Engineer: The target is a carrier domain-containing protein from Bacillaceae: MDYRNIEDIVKGMWLEAFKKNEISTQEDFFDLGGHSLMAAQLVTKMRETFKVNISLLTFFDNSSIESLAERIYQLRAEIENVDSNEIKK

The starting binder is a nanobody, numbered sequentially along its chain rather than by an antibody scheme: DVQLVESGGGLVHPGGSLRLSCAASGRTSRIKAYGWFRQAPGKDREFVAAIIWSGGSTYYADSVQGRFTISRDNDKNSVYLQMNSLKPEDTAVYYCAAKKGSLYVRDEDRYYYWGRGTQVTVSS

Predicted complex (target, then binder):
């Protein structure tokens, strides 16, 4: 699964959770009105969807769509033994 | 919630140097990258340089590679652009920008916070 697919899926989850038509990939989850319960629910959904063991702490440290998607991509690359540094900067 | 303030712009002769500063304040703890962009009169804004806050990796537009250096000061929450060997083509308003991710640092649409800009004019 390439990075853009992961980013798009994460954005979709946030759009649904916040009931919005668009969210910037840079906007902070908590500035949008997110809270710890909502974050925990999203973490559970992401674990199931991406088959990675992301933590709530990881979510707090990476609380934008881009930063969270980047972390998910890195975790999947470790499982798949793929170089995560291939993402274009 | 994040404010960026540029300084250090001015008028300089070709071949000269300027150092731009960008002071970041507010809720900066989740900023993962800073960039400099510039816009010349009648042209689209373009990428100049970026720095990833963690680790300090740097990226440059081809047109400034070897002449400009982006750097940071963690203690002052500040980013700098050292501009050497300036050319008339470098004349532009220079903007500091920040983003909450470390990918696509060249893409202005990925930067959420922007300063007001500082004018750099290179003329004889």
């Amino acid at each position: 699964m390439d990075y853009r697919n992961i980013e798009d899926i994460v954005k979709g989850m946030w759009l649904e959770a916040f009931k919005k038509n668009e969210i910037s990939t840079q906007e902070d989850f908590f500035d949008l009105g997110g809270h710890s319960l909502m974050a925990a629910q999203l973490v559970t959904k992401m674990r199931e969807t991406f088959k990675v063991n992301i933590s709530l702490l990881t979510f707090f440290d990476n609380s934008s769509i881009e930063s969270l998607a980047e972390r998910i991509y890195q975790l999947r690359a470790e499982i798949e033994n793929v170089d995560s540094n291939e993402i274009k900067k | 919630d994040v404010q960026l303030v540029e300084s250090g712009g001015g008028l300089v002769h070709p071949g000269g140097s300027l150092r731009l500063s960008c002071a970041a304040s507010g809720r900066t703890s989740r900023i993962k990258a800073y960039g400099w962009f510039r816009q010349a009169p009648g042209k689209d804004r373009e990428f100049v340089a970026a720095i990833i806050w963690s680790g300090g990796s740097t990226y440059y537009a081809d047109s400034v590679q070897g002449r400009f250096t982006i750097s940071r000061d963690n203690d002052k929450n500040s980013v700098y652009l050292q501009m050497n060997s300036l050319k008339p083509e470098d004349t532009a308003v220079y903007y500091c920008a920040a983003k909450k991710g470390s990918l696509y640092v060249r893409d202005e649409d990925r930067y959420y916070y922007w300063g007001r800009g500082t004018q750099v004019t290179v003329s004889s």

Where do they meet?

Analyst: On a largely acidic face of the target. The binder's CDR1 lies against target D28, D31 and F60 through S63. Its CDR3 covers the loop around Q26 and reaches helical residues Y3, R4, E7, E66 and E70. All structures and binding effects here are computed, and none has been tested experimentally.

Engineer: Take K99→S, R110→S and Y112→E together in CDR3. K99 forms a salt bridge with target E66, R110 with E7 and E66, and Y112 rests on Q26 and E27. True or false: this variant is predicted to bind more weakly.

Analyst: True. It has no reliable modeled pose, so the starting design remains the current lead. Removing two positive charges and adding a negative one probably suits this acidic face poorly, though the three effects can't be separated.

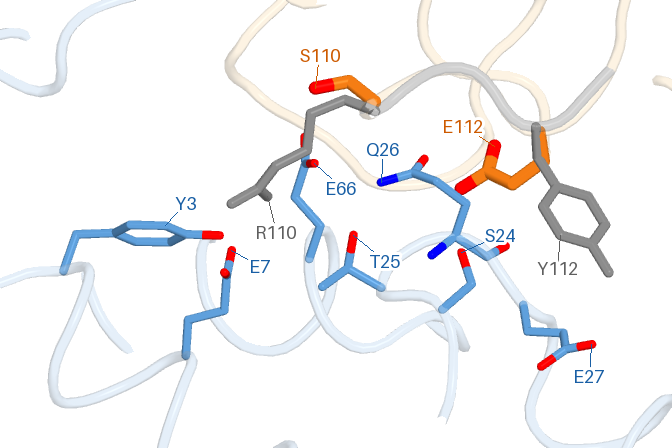
Binder R110→S and Y112→E on the earlier pose near target E7, Q26, E27 and E66, with old side chains gray, new ones orange and target residues blue. Here and below, any dashes link polar atoms that lie close in one sampled model; the text goes by what most predictions agree on, which may be fewer bonds.

Engineer: R27 in CDR1 forms a salt bridge with target D31. Would R27→N hurt binding?

Analyst: No, it likely has no real effect in the prediction, and the lead stands. The asparagine makes no lasting target contact, which suggests that salt bridge is dispensable.

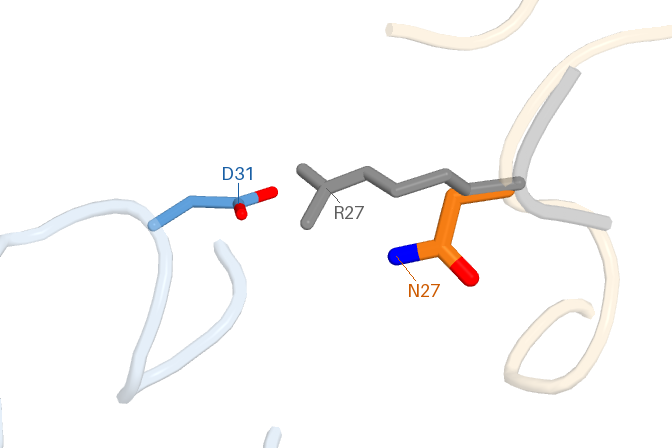
Binder R27→N beside target D31.

Engineer: Now combine R27→N with G55→D and K100→R. G55 in CDR2 has no regular contact. K100 in CDR3 pairs with target D28 and D31, while its backbone hydrogen-bonds to Q26 and S64. Is affinity expected to increase?

Analyst: Yes, an increase is expected, and all three substitutions enter the current lead. R100 keeps the backbone bonds and the D31 bridge, gives up the D28 bridge, and adds a hydrogen bond to Q26's backbone and packing against S64. Binder S102 loses its bond to E70. Arginine's broad, hydrogen-bonding tip is a plausible source of the gain, since N27 and D55 make no consistent contact, but it isn't isolated.

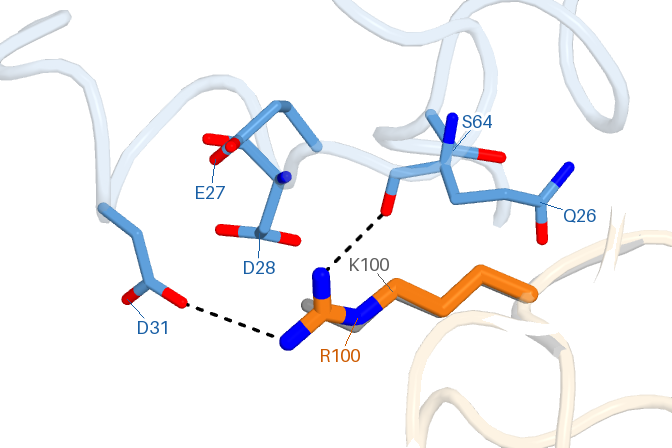
Binder K100→R among target Q26, D28, D31 and S64.

Engineer: K99 still pairs with target E66. Does K99→S alone make a better or a worse binder?

Analyst: A much worse one, by prediction, with no dependable pose. Serine is short and neutral, so the likely cause is losing the charge that reaches E66.

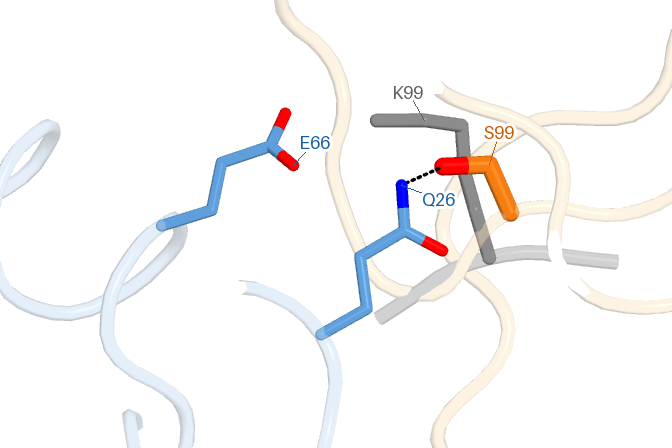
Binder K99→S near target Q26 and E66.

Engineer: Consider S102→R, Y104→M and R110→W. S102's backbone bonds to target E66, Y104 lies against Y3, and R110 bridges E7 and E66. Does this variant outperform the current lead?

Analyst: No, it is predicted to underperform badly, and its placement is uncertain. Tryptophan can't replace R110's salt bridges, and an arginine added elsewhere evidently doesn't rescue the combination. Any of the three could contribute.

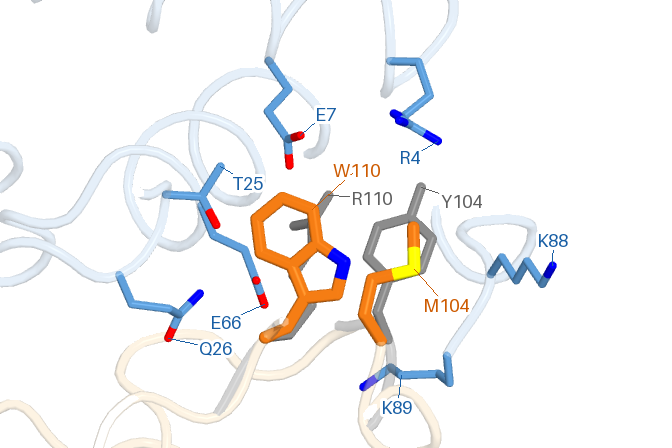
Binder R110→W and Y104→M on the earlier pose, near target R4, E7, E66 and K88.

Engineer: R30 in CDR1 pairs with target D28, leans on F60, and hydrogen-bonds to S63 and F60's backbone. True or false: R30→W weakens predicted binding.

Analyst: True. Tryptophan sits against F60 and D61 but makes none of those polar contacts, and binder K32 loses its bond to D61's backbone. Elsewhere, binder R100 swaps D31 for D28, S102 regains E70 and Y112 touches S24. The pocket seems to value hydrogen bonds over aromatic bulk.

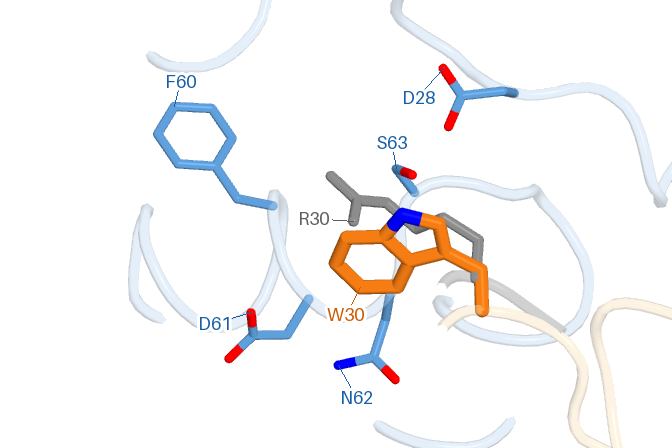
Binder R30→W near target D28, F60, D61 and S63.

Engineer: R110 bridges target E7 and E66, but also sits near the positive R4. Would R110→N by itself hurt?

Analyst: Yes, it's predicted to hurt severely, leaving no convincing binding mode. Pairing with the glutamates apparently outweighs any repulsion from R4, and asparagine has neither the length nor the charge for it.

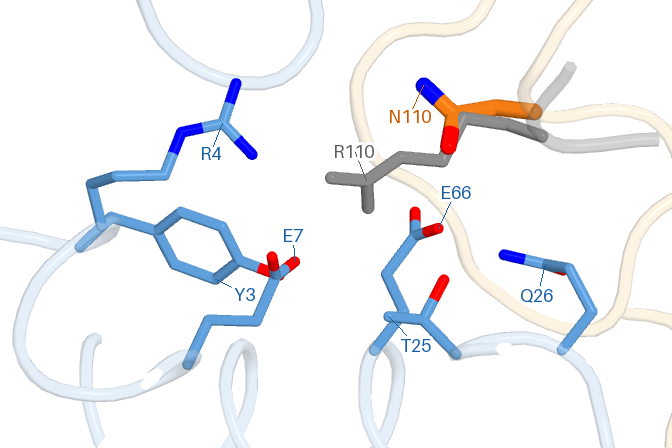
Binder R110→N near target R4, E7 and E66.

Engineer: G101 in CDR3 only grazes target Q26, E66 and S67. Is G101→Y expected to increase affinity?

Analyst: No, a large decrease is expected, and the complex has no settled arrangement. There may be no room for a ring here, or the loop may need a backbone shape that glycine adopts easily.

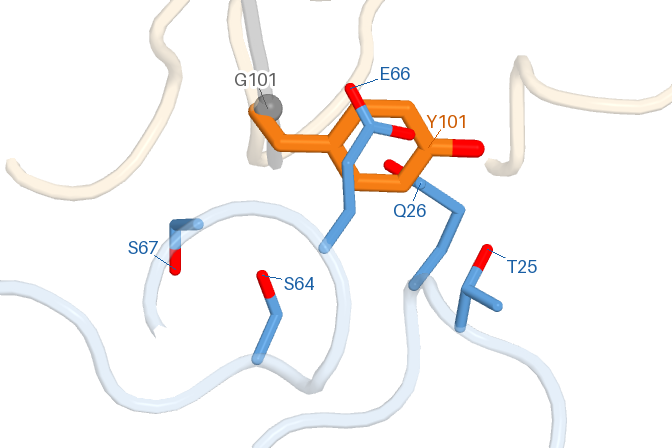
Binder G101→Y on the earlier pose, near target Q26, E66 and S67.

Engineer: L103 nestles against target Y3, E70, I87 and K89, with its backbone bonded to E66. Is the binder better or worse with L103→D?

Analyst: Far worse in the prediction, without a trustworthy pose. Aspartate probably forfeits the nonpolar packing on Y3 and I87, while bringing negative charge close to E66 and E70.

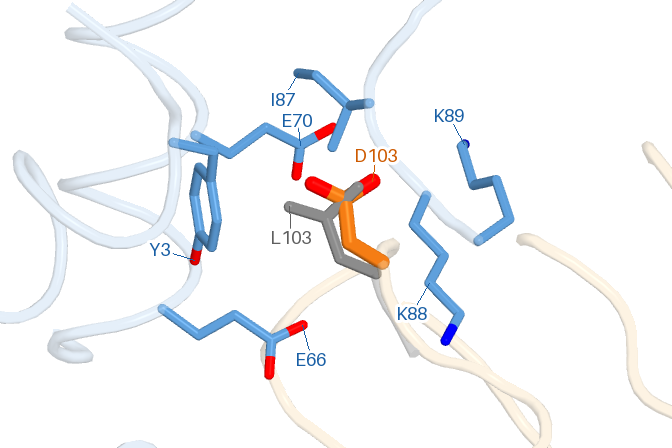
Binder L103→D on the earlier pose, near target Y3, E66, E70 and I87.

Engineer: Take R30→D, K32→M and R110→I. R30 contacts target D28, F60 and S63, K32 bonds to D61's backbone, and R110 pairs with E7 and E66. Does this outperform the current lead?

Analyst: No, its computed binding falls far short, with no clear docking position. Three positive charges leave and a negative one arrives. Losing R110 could be enough, so this says little about binder positions 30 and 32.

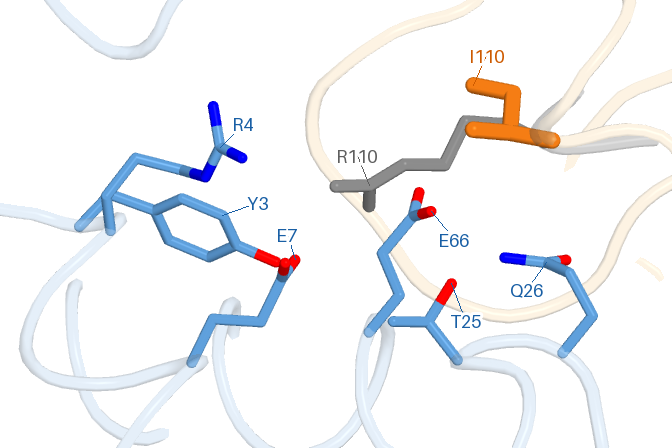
Binder R110→I on the earlier pose, near target R4, E7 and E66.

Engineer: Y112 lies on target Q26 and E27 and hydrogen-bonds to E27. True or false: Y112→G makes a weaker binder.

Analyst: False, it is predicted to be stronger, and it becomes the current lead. Glycine just brushes Q26, but binder S102 regains its bond to E70, and Y104 forms a backbone-to-backbone hydrogen bond with target K88. Removing the ring may let CDR3 settle better farther along the loop.

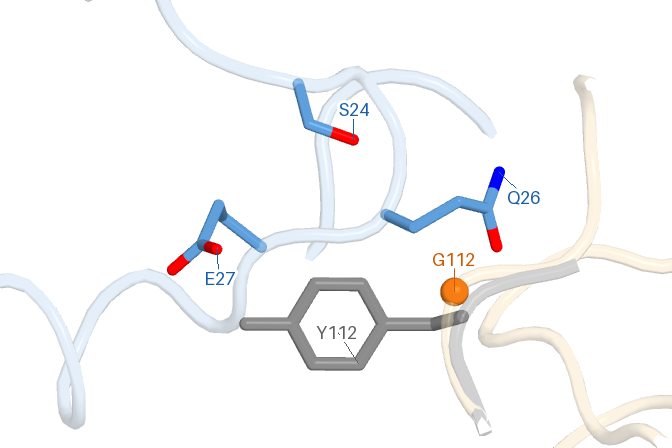
Binder Y112→G near target S24, Q26 and E27.

Engineer: In this lead, R30 pairs with target D28, rests on D61 and hydrogen-bonds to S63. Would R30→N hurt?

Analyst: No, it should actually help, according to the prediction, and it joins the current lead. Asparagine drops the salt bridge, keeps the D61 and S63 contacts, and bonds to F60's backbone. A compact amide seems to supply the hydrogen bonds that tryptophan misses, without needing a charge.

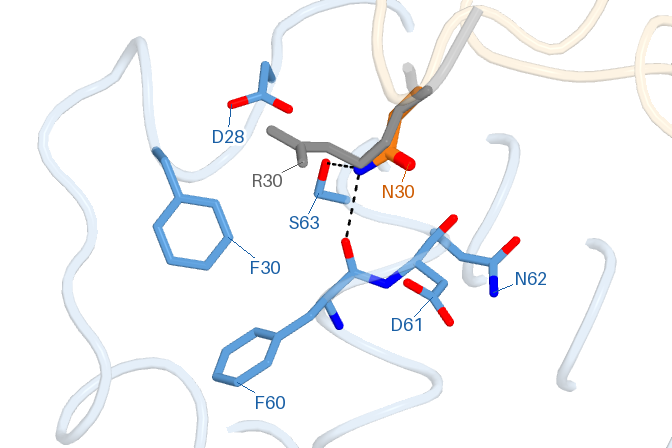
Binder R30→N near target D28, F60, D61 and S63.

Engineer: S102 hydrogen-bonds to target E70, and through its backbone to E66. Is S102→G expected to increase affinity?

Analyst: No, little change is expected, so the lead keeps serine. Glycine's backbone bonds to E70 instead, which suggests the hydroxyl is optional.

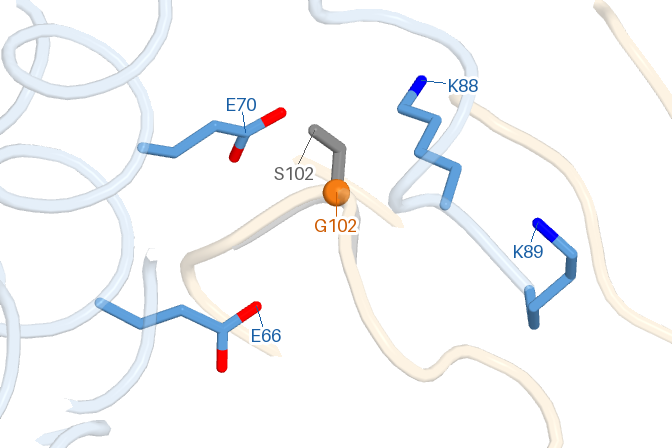
Binder S102→G near target E66 and E70.

Engineer: N27 now hydrogen-bonds to target D31. Does N27→I make the binder better or worse?

Analyst: Worse, as modeled. Isoleucine holds no target contact, and binder R100 and Y113 both lose bonds to Q26's backbone, although R100 gains a bridge to D28. Asparagine is tolerated earlier without touching D31, so that lost bond may not be the whole explanation. A branched, nonpolar side chain may also unsettle its neighbors.

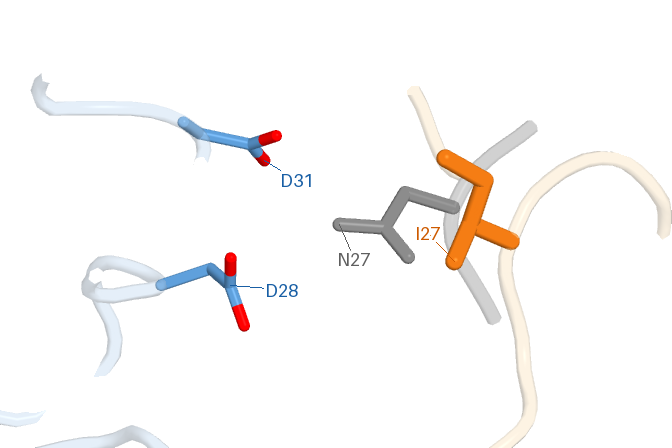
Binder N27→I near target D28 and D31.

Engineer: R100 pairs with target D31, lies against Q26, D28 and S64, and hydrogen-bonds to Q26 and S64. Does R100→Q outperform the current lead?

Analyst: No, it is predicted to underperform by a wide margin. Glutamine keeps the bonds made by its own backbone and adds bonds to D28, S63 and S67, but the D31 salt bridge disappears. Binder N27 also lets go of D31, and Y113 of Q26. Neutral hydrogen bonds apparently can't replace the charge that lysine or arginine brings.

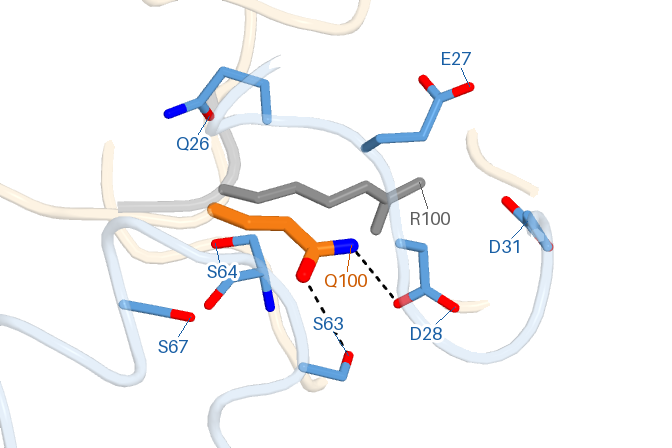
Binder R100→Q among target Q26, D28, D31, S63, S64 and S67.

Engineer: Combine K99→L, L103→F and G112→Y. K99 pairs with target E66, L103 sits against Y3, E70, I87 and K89, and G112 skims Q26. True or false: predicted binding weakens.

Analyst: True, and sharply, with no credible pose. The variant removes K99's charge and undoes a favorable substitution at 112, so phenylalanine at 103 can't be judged separately.

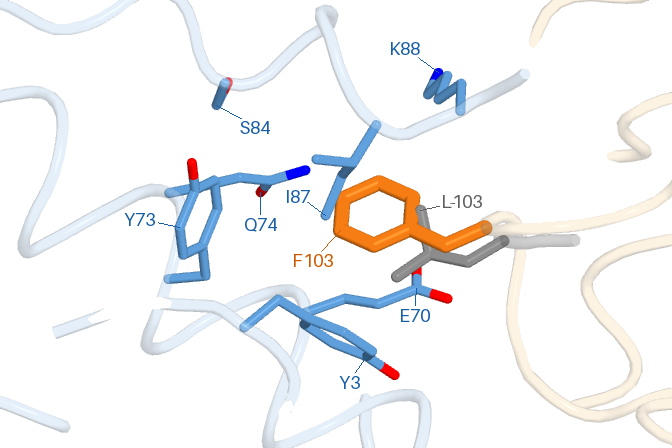
Binder L103→F near target Y3, E70, Y73 and I87.

Engineer: Would L103→N alone hurt, at that same contact with target Y3, E70, I87 and K89?

Analyst: Yes, it's predicted to hurt greatly, and the binder's position is again unresolved. Asparagine is neutral, so charge repulsion can't be the shared explanation with aspartate. Both probably lack the nonpolar surface that leucine offers Y3 and I87.

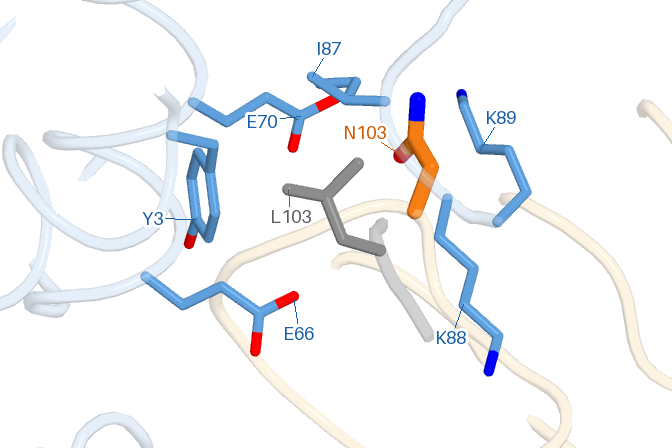
Binder L103→N on the earlier pose, near target Y3, E70, I87 and K89.

Engineer: Take R100→H, L103→P and R110→S. R100 pairs with target D31, L103 contacts Y3, I87 and E66, and R110 bridges E7 and E66. Is affinity expected to increase?

Analyst: No, a steep decrease is expected, with no well-defined complex. Each position is sensitive when changed alone. Histidine is mostly neutral, serine is uncharged, and proline has no backbone NH to offer E66, but their shares are unknown.

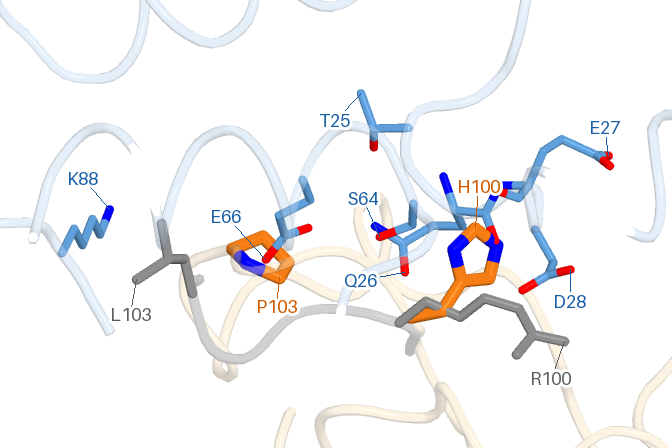
Binder L103→P and R100→H on the earlier pose, near target Q26, D28, S64 and E66.

Engineer: Which design comes out best overall?

Analyst: The one carrying R27→N, R30→N, G55→D, K100→R and Y112→G. It is predicted to bind far better than the starting design, with a confidently modeled interface. Its sequence is: DVQLVESGGGLVHPGGSLRLSCAASGNTSNIKAYGWFRQAPGKDREFVAAIIWSDGSTYYADSVQGRFTISRDNDKNSVYLQMNSLKPEDTAVYYCAAKRGSLYVRDEDRYGYWGRGTQVTVSS

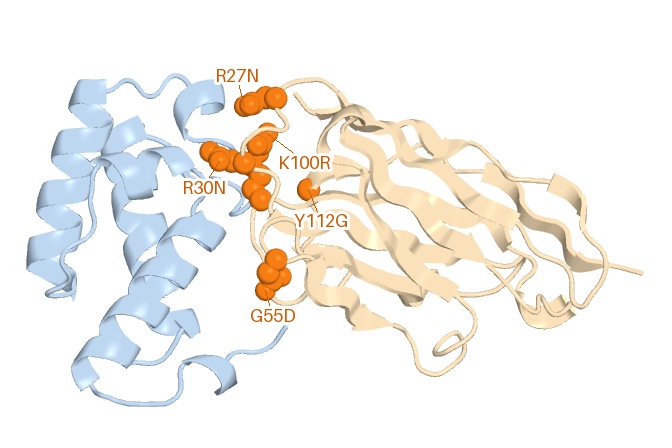
The final complex, with the target pale blue, the binder pale orange and side chains that differ from the start as orange spheres.

Engineer: So what does this target want from a binder?

Analyst: The predictions favor a CDR3 with long, positive side chains at specific places: K99 for target E66, R100 for D31 and the Q26 loop, and R110 for E7 and E66. They also favor nonpolar leucine at binder 103, against target Y3 and I87, and glycine at 101 and 112. Binder 102 accepts serine or glycine.

In CDR1, modest polar side chains suffice, with N30 bonding to target F60 and S63, and N27 to D31. The contribution of binder D55 remains unknown.

The predictions argue against neutralizing binder 99, 100 or 110, making 103 polar, putting tyrosine at 101, or placing large hydrophobic side chains at 27 or 30. On this acidic face, where a positive charge sits appears to matter more than how many the binder carries.